The starting design was a 121-residue nanobody modelled against a phage antirepressor protein.

Target sequence: MTAEISKATFGMTPKEYKSFKGLEQENLRDHMNDLELIFSMLGERVSTEITRTEDAQGYARVENAARRGGRVAGNARKETEKELGRPVISKENYLSGPKRNKKVGYKRER

Starting binder: EVQLVESGGGLVQAGGSLRLSCAASGFTLSSYNVDWYRQAPGKQRVVVASIYRNGYTDYSNSVKGRFTISRDNAKNTVYLQMNSLKPEDTAVYYCAASETFAFFPSEYDYWGQGTQVTVSS

Computed backbone of the complex, before any changes:
Amino acid sequence: MTAEISKATFGMTPKEYKSFKGLEQENLRDHMNDLELIFSMLGERVSTEITRTEDAQGYARVENAARRGGRVAGNARKETEKELGRPVISKENYLSGPKRNKKVGYKRER
Amino acid sequence: EVQLVESGGGLVQAGGSLRLSCAASGFTLSSYNVDWYRQAPGKQRVVVASIYRNGYTDYSNSVKGRFTISRDNAKNTVYLQMNSLKPEDTAVYYCAASETFAFFPSEYDYWGQGTQVTVSS
Repeated sequence: MTAEISKATFGMTPKEYKSFKGLEQENLRDHMNDLELIFSMLGERVSTEITRTEDAQGYARVENAARRGGRVAGNARKETEKELGRPVISKENYLSGPKRNKKVGYKRER
Repeated sequence: EVQLVESGGGLVQAGGSLRLSCAASGFTLSSYNVDWYRQAPGKQRVVVASIYRNGYTDYSNSVKGRFTISRDNAKNTVYLQMNSLKPEDTAVYYCAASETFAFFPSEYDYWGQGTQVTVSS
């Protein structure tokens, strides 16, 4: 996810988002919950569709398409947050979480 | 006179517990989302716990299972119960309040002045 899509979708660059979750080298997507992933994919996909529809070429036009696609996802995120009464963006990560079961059983030696 | 005031910080041995308080005066805290931040020496402030107006709570992984944020609207106060403290929890702890969902320090309506927590090994 590019910085422009991420900023428009979540209000954060990927670097800021990783910092917010307490990540360094890890892949941000591996540490997103379902709603975070849904809005990330929406922003990426709409940006791609705008790029294709307009035959956007060159950095400035592709960056504009990214910002616009991310804004569609960002608007949907904000509406979702209004209904939930909480942010979609979570400070949670899965560095030792149950979702990935990084260990085989309780003890993982790597 | 509008302010947030943290209290309850101090020196504690590893494995110990502390309860921080964040008391509001001059405004009604129940209308606000409240976050606890901490700032270790030489580091940026980072959020560790949130409680939203609807009572939903969220925690960073570094404190999840050890810290509990809670709200007492009758006392206009938010608490952070810190159990199983570790030396890496040593920091100045700040509470911050916002009517919106804030993610950066500049987005909060009110900040407390901070309370020092020191965890010795």

All structures and binding effects here came from computation rather than experiment. Numbering is sequential along each chain and follows no antibody scheme.

The binder's CDR2 lay along the target loop from Gly85 to Lys91, while CDR3 spanned that loop and the neighbouring surface around target Met12, Glu16, Phe20 and Glu81. From the framework, Val47 rested against target Phe20 and Lys91, Asn61 hydrogen-bonded to target Asn93, and Lys64 formed a salt bridge with target Glu92. Each mutant was made from the best design at that point, called the parent.

## Mutant 1: N54R

Asn54 in CDR2 hydrogen-bonded to the backbone of target Leu84 and touched Gly85. Once N54R was adopted, the binder was predicted to bind more tightly, and this mutant became the parent. Arginine kept the Gly85 contact and bonded to the backbone of target Glu83 instead. Its long, positive side chain probably suited the carbonyls exposed at this helix end.

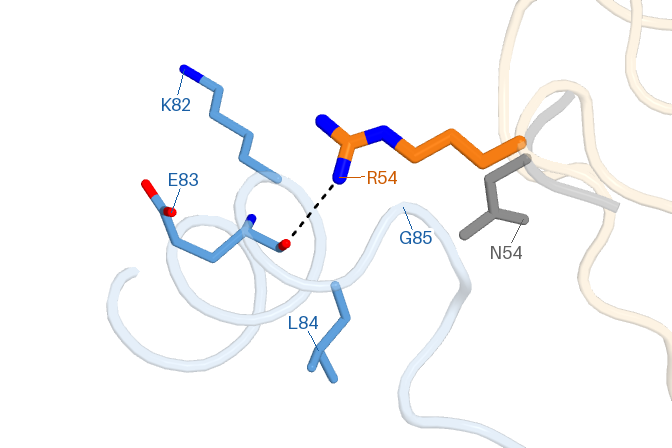
N54R, with the old side chain in gray, the new one in orange and target Lys82 to Gly85 in blue. Throughout, dashed lines are the polar contacts of just the one model drawn; the description keeps to bonds found in a majority of the models.

## Mutant 2: F104P

Phe104 in CDR3 lay against target Met12 and Glu16. F104P was predicted to hinder binding severely. No reliable pose emerged, possibly because proline restricted the CDR3 backbone and removed an amide hydrogen.

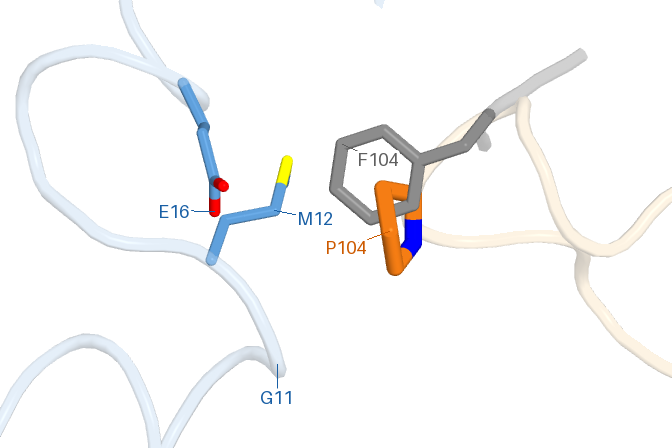
F104P beside target Gly11, Met12 and Glu16.

## Mutant 3: F101L

Phe101 in CDR3 nestled against target Glu81, Gly85, Arg86 and Pro87. Carrying F101L, the modelled complex appeared far less stable than the parent. The binder could not be placed with confidence, suggesting that a hydrophobic side chain without the flat ring was insufficient.

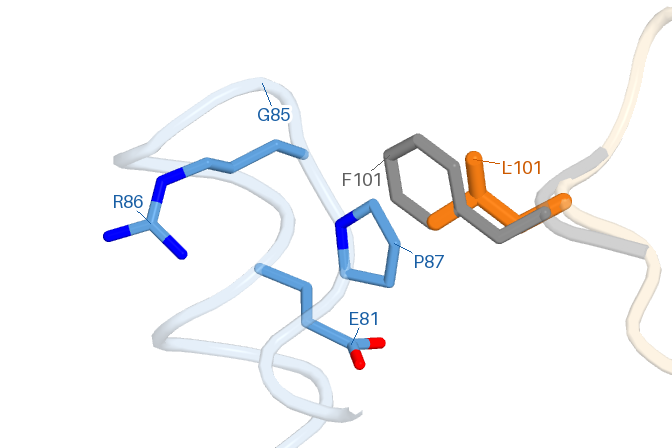
F101L laid onto the parent's pose, with target Glu81 and Gly85 to Pro87.

## Mutant 4: D58G

Asp58 in CDR2 formed a salt bridge with target Lys91 and hydrogen-bonded to that residue's backbone and to target Ser90. Predicted affinity for D58G was lower than the parent's. Glycine made no lasting contact, and binder Asn61 lost a hydrogen bond to target Asn93. The missing charge pair and a looser backbone may both have contributed.

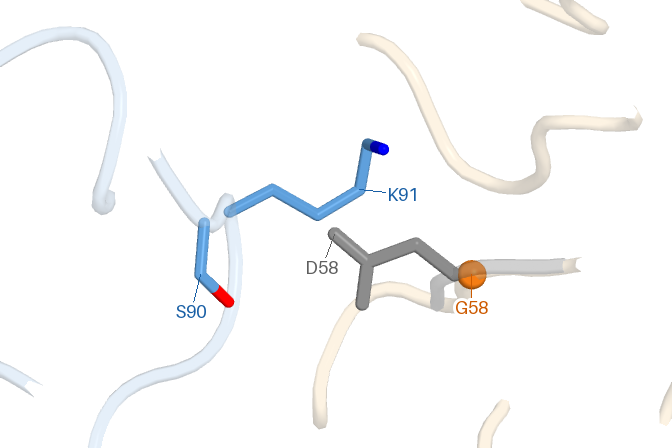
D58G beside target Ser90 and Lys91.

## Mutant 5: Y52I

Tyr52 in CDR2 leaned on target Arg86 and Pro87. Were the binder to take on Y52I, the expected result would be a large loss of binding. The mutant had no dependable pose; branched isoleucine presumably could not reproduce the ring's broad contact with the loop.

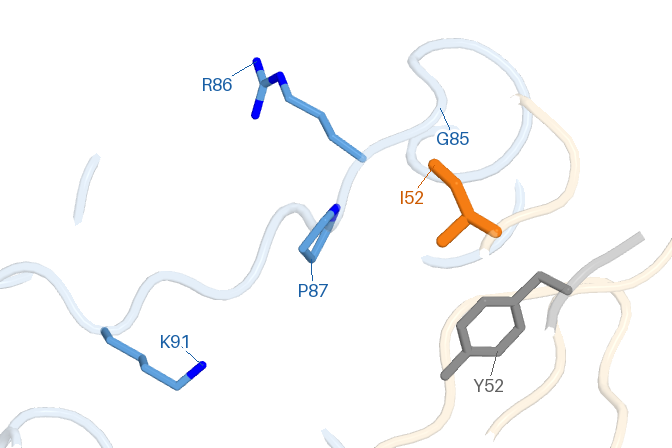
Y52I with target Gly85, Arg86, Pro87 and Lys91.

## Mutant 6: F101I

This substitution replaced the binder's ring against target Glu81 and Gly85 to Pro87. With F101I in place, the binder was predicted to bind much more loosely. Its position was uncertain. Like leucine, isoleucine probably had the wrong shape for this surface.

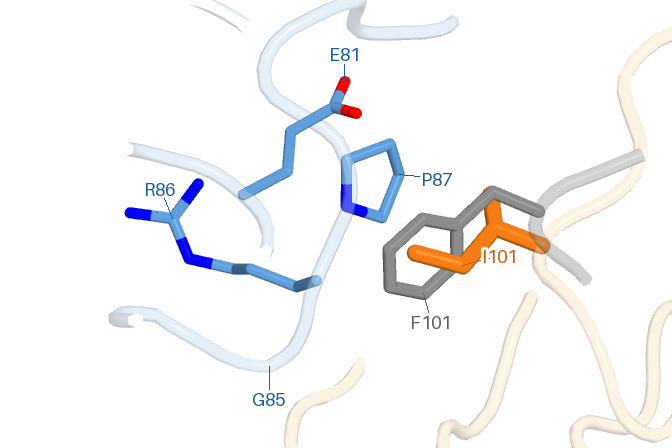
F101I beside target Glu81 and Gly85 to Pro87.

## Mutant 7: D58A+Y59E+F101V

In the parent, Asp58 paired with target Lys91, its CDR2 neighbour Tyr59 grazed target Lys91 and Glu92, and Phe101 covered the patch around target Pro87. D58A+Y59E+F101V hindered computed binding greatly. No trustworthy pose was found. Losing the salt bridge and the Phe101 ring could both have mattered, but the individual effects could not be separated.

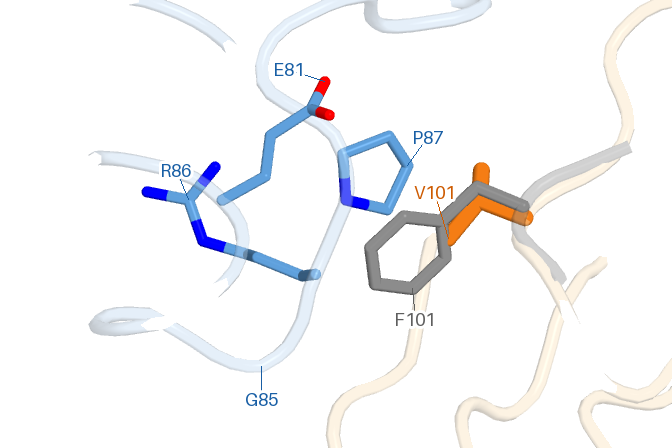
F101V, with the mutant laid onto the parent's pose, beside target Glu81 and Gly85 to Pro87.

## Mutant 8: F104Q

Glutamine replaced the binder's ring next to target Met12 and Glu16. With F104Q, the modelled complex appeared about as stable as the parent, which was retained. Gln104 only brushed those residues, so an aromatic ring seemed dispensable here.

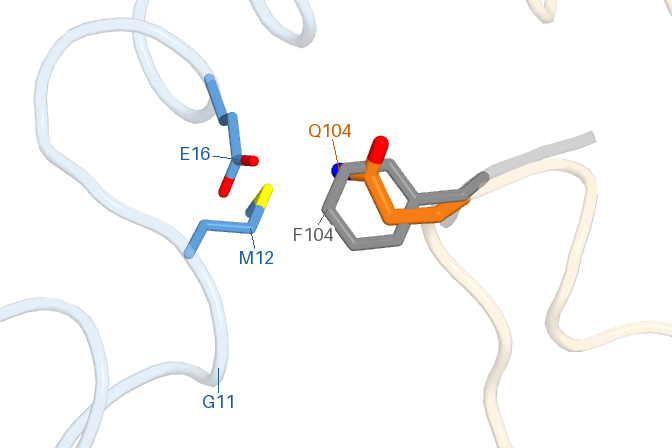
F104Q near target Gly11, Met12 and Glu16.

## Mutant 9: F101A

F101A cut the binder side chain facing target Glu81 and Gly85 to Pro87 down to a methyl group. Predicted affinity fell far below the parent's. No convincing pose remained, and alanine was probably too small to cover the patch.

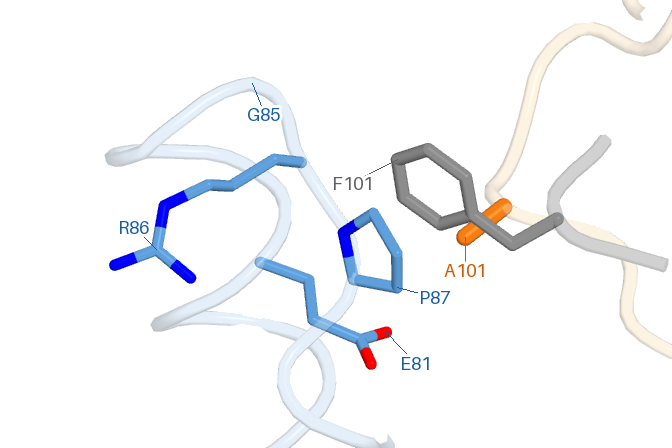
F101A with target Glu81 and Gly85 to Pro87.

## Mutant 10: R54Y

The parent's Arg54 bonded to the backbone of target Glu83 and touched Gly85. Taking on R54Y brought a large predicted loss of binding. The new contacts could not be established. A rigid ring may have fitted poorly at a helix end where both asparagine and arginine had found backbone partners.

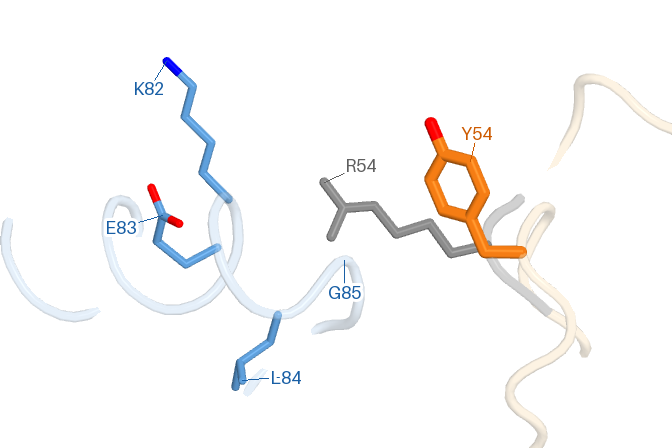
R54Y beside target Lys82 to Gly85.

## Mutant 11: F104N

Binder Phe104, resting on target Met12 and Glu16, became asparagine. Once F104N was introduced, the binder was predicted to hold the target more loosely. Asn104 made no persistent contact, and binder Val47 lost its contact with target Phe20. Being shorter than glutamine, asparagine perhaps brought polarity without enough reach.

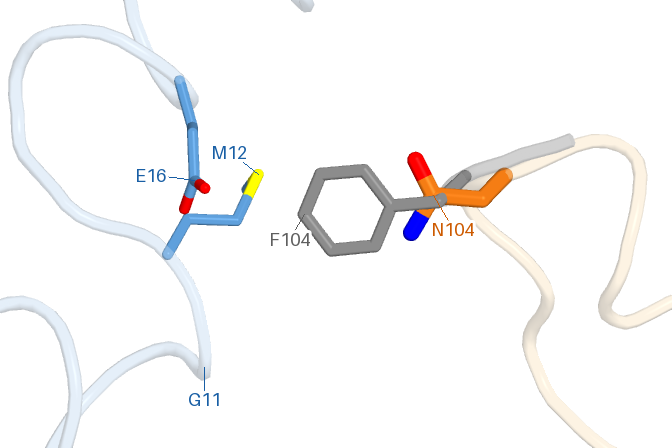
F104N with target Gly11, Met12 and Glu16.

## Mutant 12: A102Y

Ala102 in CDR3 had no consistent contact with the target. For this binder, A102Y was computed to hinder binding severely. No reliable pose resulted, and contacts did not explain the loss. The added bulk may have disturbed the loop presenting binder Phe101 and Phe103.

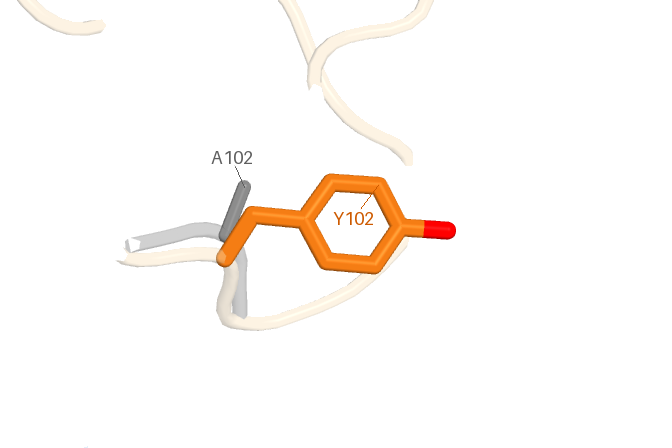
A102Y, with no target residue close enough to be drawn.

## Mutant 13: F101S

Serine replaced binder Phe101 opposite target Glu81 and Gly85 to Pro87. Carrying F101S, the predicted complex appeared much less stable than the parent. Its arrangement was unresolved. A small hydroxyl-bearing side chain apparently could not make up for the ring's packing.

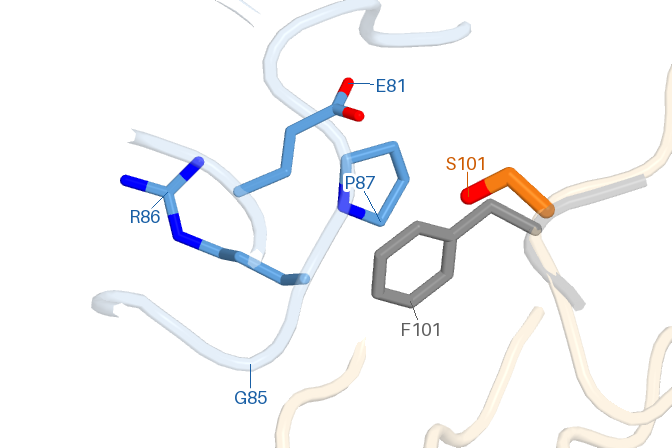
F101S laid onto the parent's pose, with target Glu81 and Gly85 to Pro87.

## Mutant 14: F104L

F104L exchanged the binder's ring at target Met12 and Glu16 for an aliphatic side chain. Predicted affinity was higher, and this mutant became the parent. Leucine kept both contacts, and Tyr56 in CDR2 gained one with target Gly85. Leucine probably offered the methionine a better nonpolar partner than either amide and fitted more easily than phenylalanine, without proline's backbone constraint.

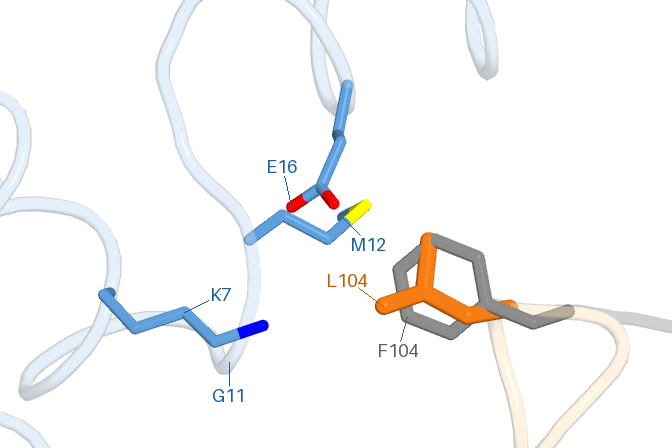
F104L among target Lys7, Gly11, Met12 and Glu16.

## Mutant 15: Y59W+E99T+F103Y

Binder Tyr59 grazed target Lys91. In CDR3, Glu99 had no regular target contact, while Phe103 sat among target Met12, Phe20, Pro87 and Ile89. Taking on Y59W+E99T+F103Y improved predicted binding, and all three substitutions were carried forward.

Tyr103 kept the ring's contacts, touched target Glu81, and hydrogen-bonded to it and to the backbone of target Val88 and Ile89. Trp59 only skimmed target Lys91 and Glu92, and Thr99 remained unengaged. Binder Asp58 lost its hydrogen bond to the target Lys91 backbone, and binder Asn61 lost one to target Asn93. The Tyr103 hydroxyl was a plausible contributor, but no mutant isolated it.

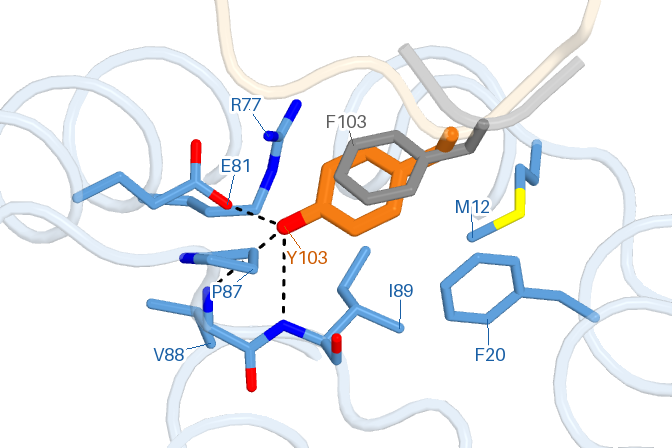
F103Y among target Met12, Phe20, Glu81 and Pro87 to Ile89.

## Mutant 16: Y56W+T57I+F101N

In CDR2, Tyr56 lay against target Gly85 and Arg86, and Thr57 just reached target Lys107. Binder Phe101 still covered target Glu81 and Gly85 to Pro87. With Y56W+T57I+F101N, the binder was predicted to bind far more loosely, and the parent was kept. Trp56 touched only Arg86, Asn101 only Pro87, and Ile57 nothing consistently. Binder Arg54 also lost its bond to the target Glu83 backbone. The result matched earlier losses at position 101, though the CDR2 substitutions may have shared the blame.

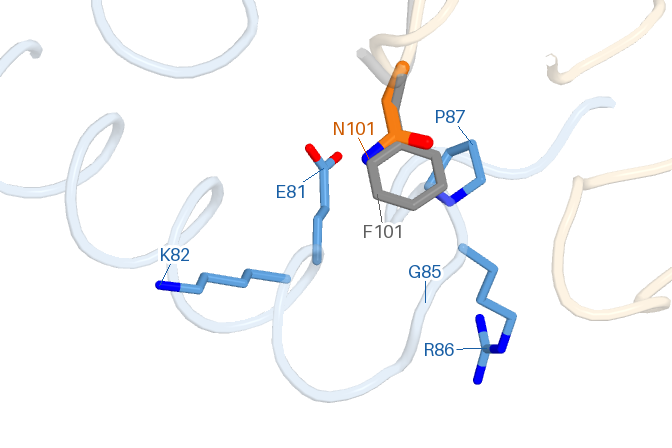
F101N beside target Glu81, Lys82 and Gly85 to Pro87.

## The resulting design

The best design carried N54R+Y59W+E99T+F103Y+F104L. Its predicted binding was far better than the starting design's, and its interface was modelled with confidence.

Final binder: EVQLVESGGGLVQAGGSLRLSCAASGFTLSSYNVDWYRQAPGKQRVVVASIYRRGYTDWSNSVKGRFTISRDNAKNTVYLQMNSLKPEDTAVYYCAASTTFAYLPSEYDYWGQGTQVTVSS

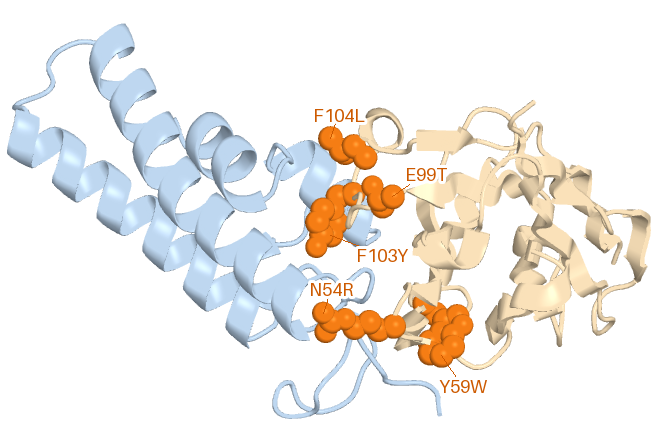
The final complex, with the target in pale blue, the binder in pale orange and side chains that differ from the start as orange spheres.

## What this target wants

The predictions favored aromatic rings against the target loop around Pro87: phenylalanine at binder position 101 and tyrosine at 52. Tyrosine at 103 added hydrogen bonds to its packing, though it was tested only alongside Trp59 and Thr99. At 104, leucine was the preferred partner for target Met12 and Glu16.

Around this core, the models favored binder Arg54 reaching the backbone of target Lys82 and Glu83, and an acidic Asp58 facing target Lys91. In the final model, binder Ser50 and Tyr52 also hydrogen-bonded to that lysine. The predictions argued against non-aromatic residues at 101, isoleucine at 52, tyrosine at 54 or 102, glycine at 58, and proline or asparagine at 104.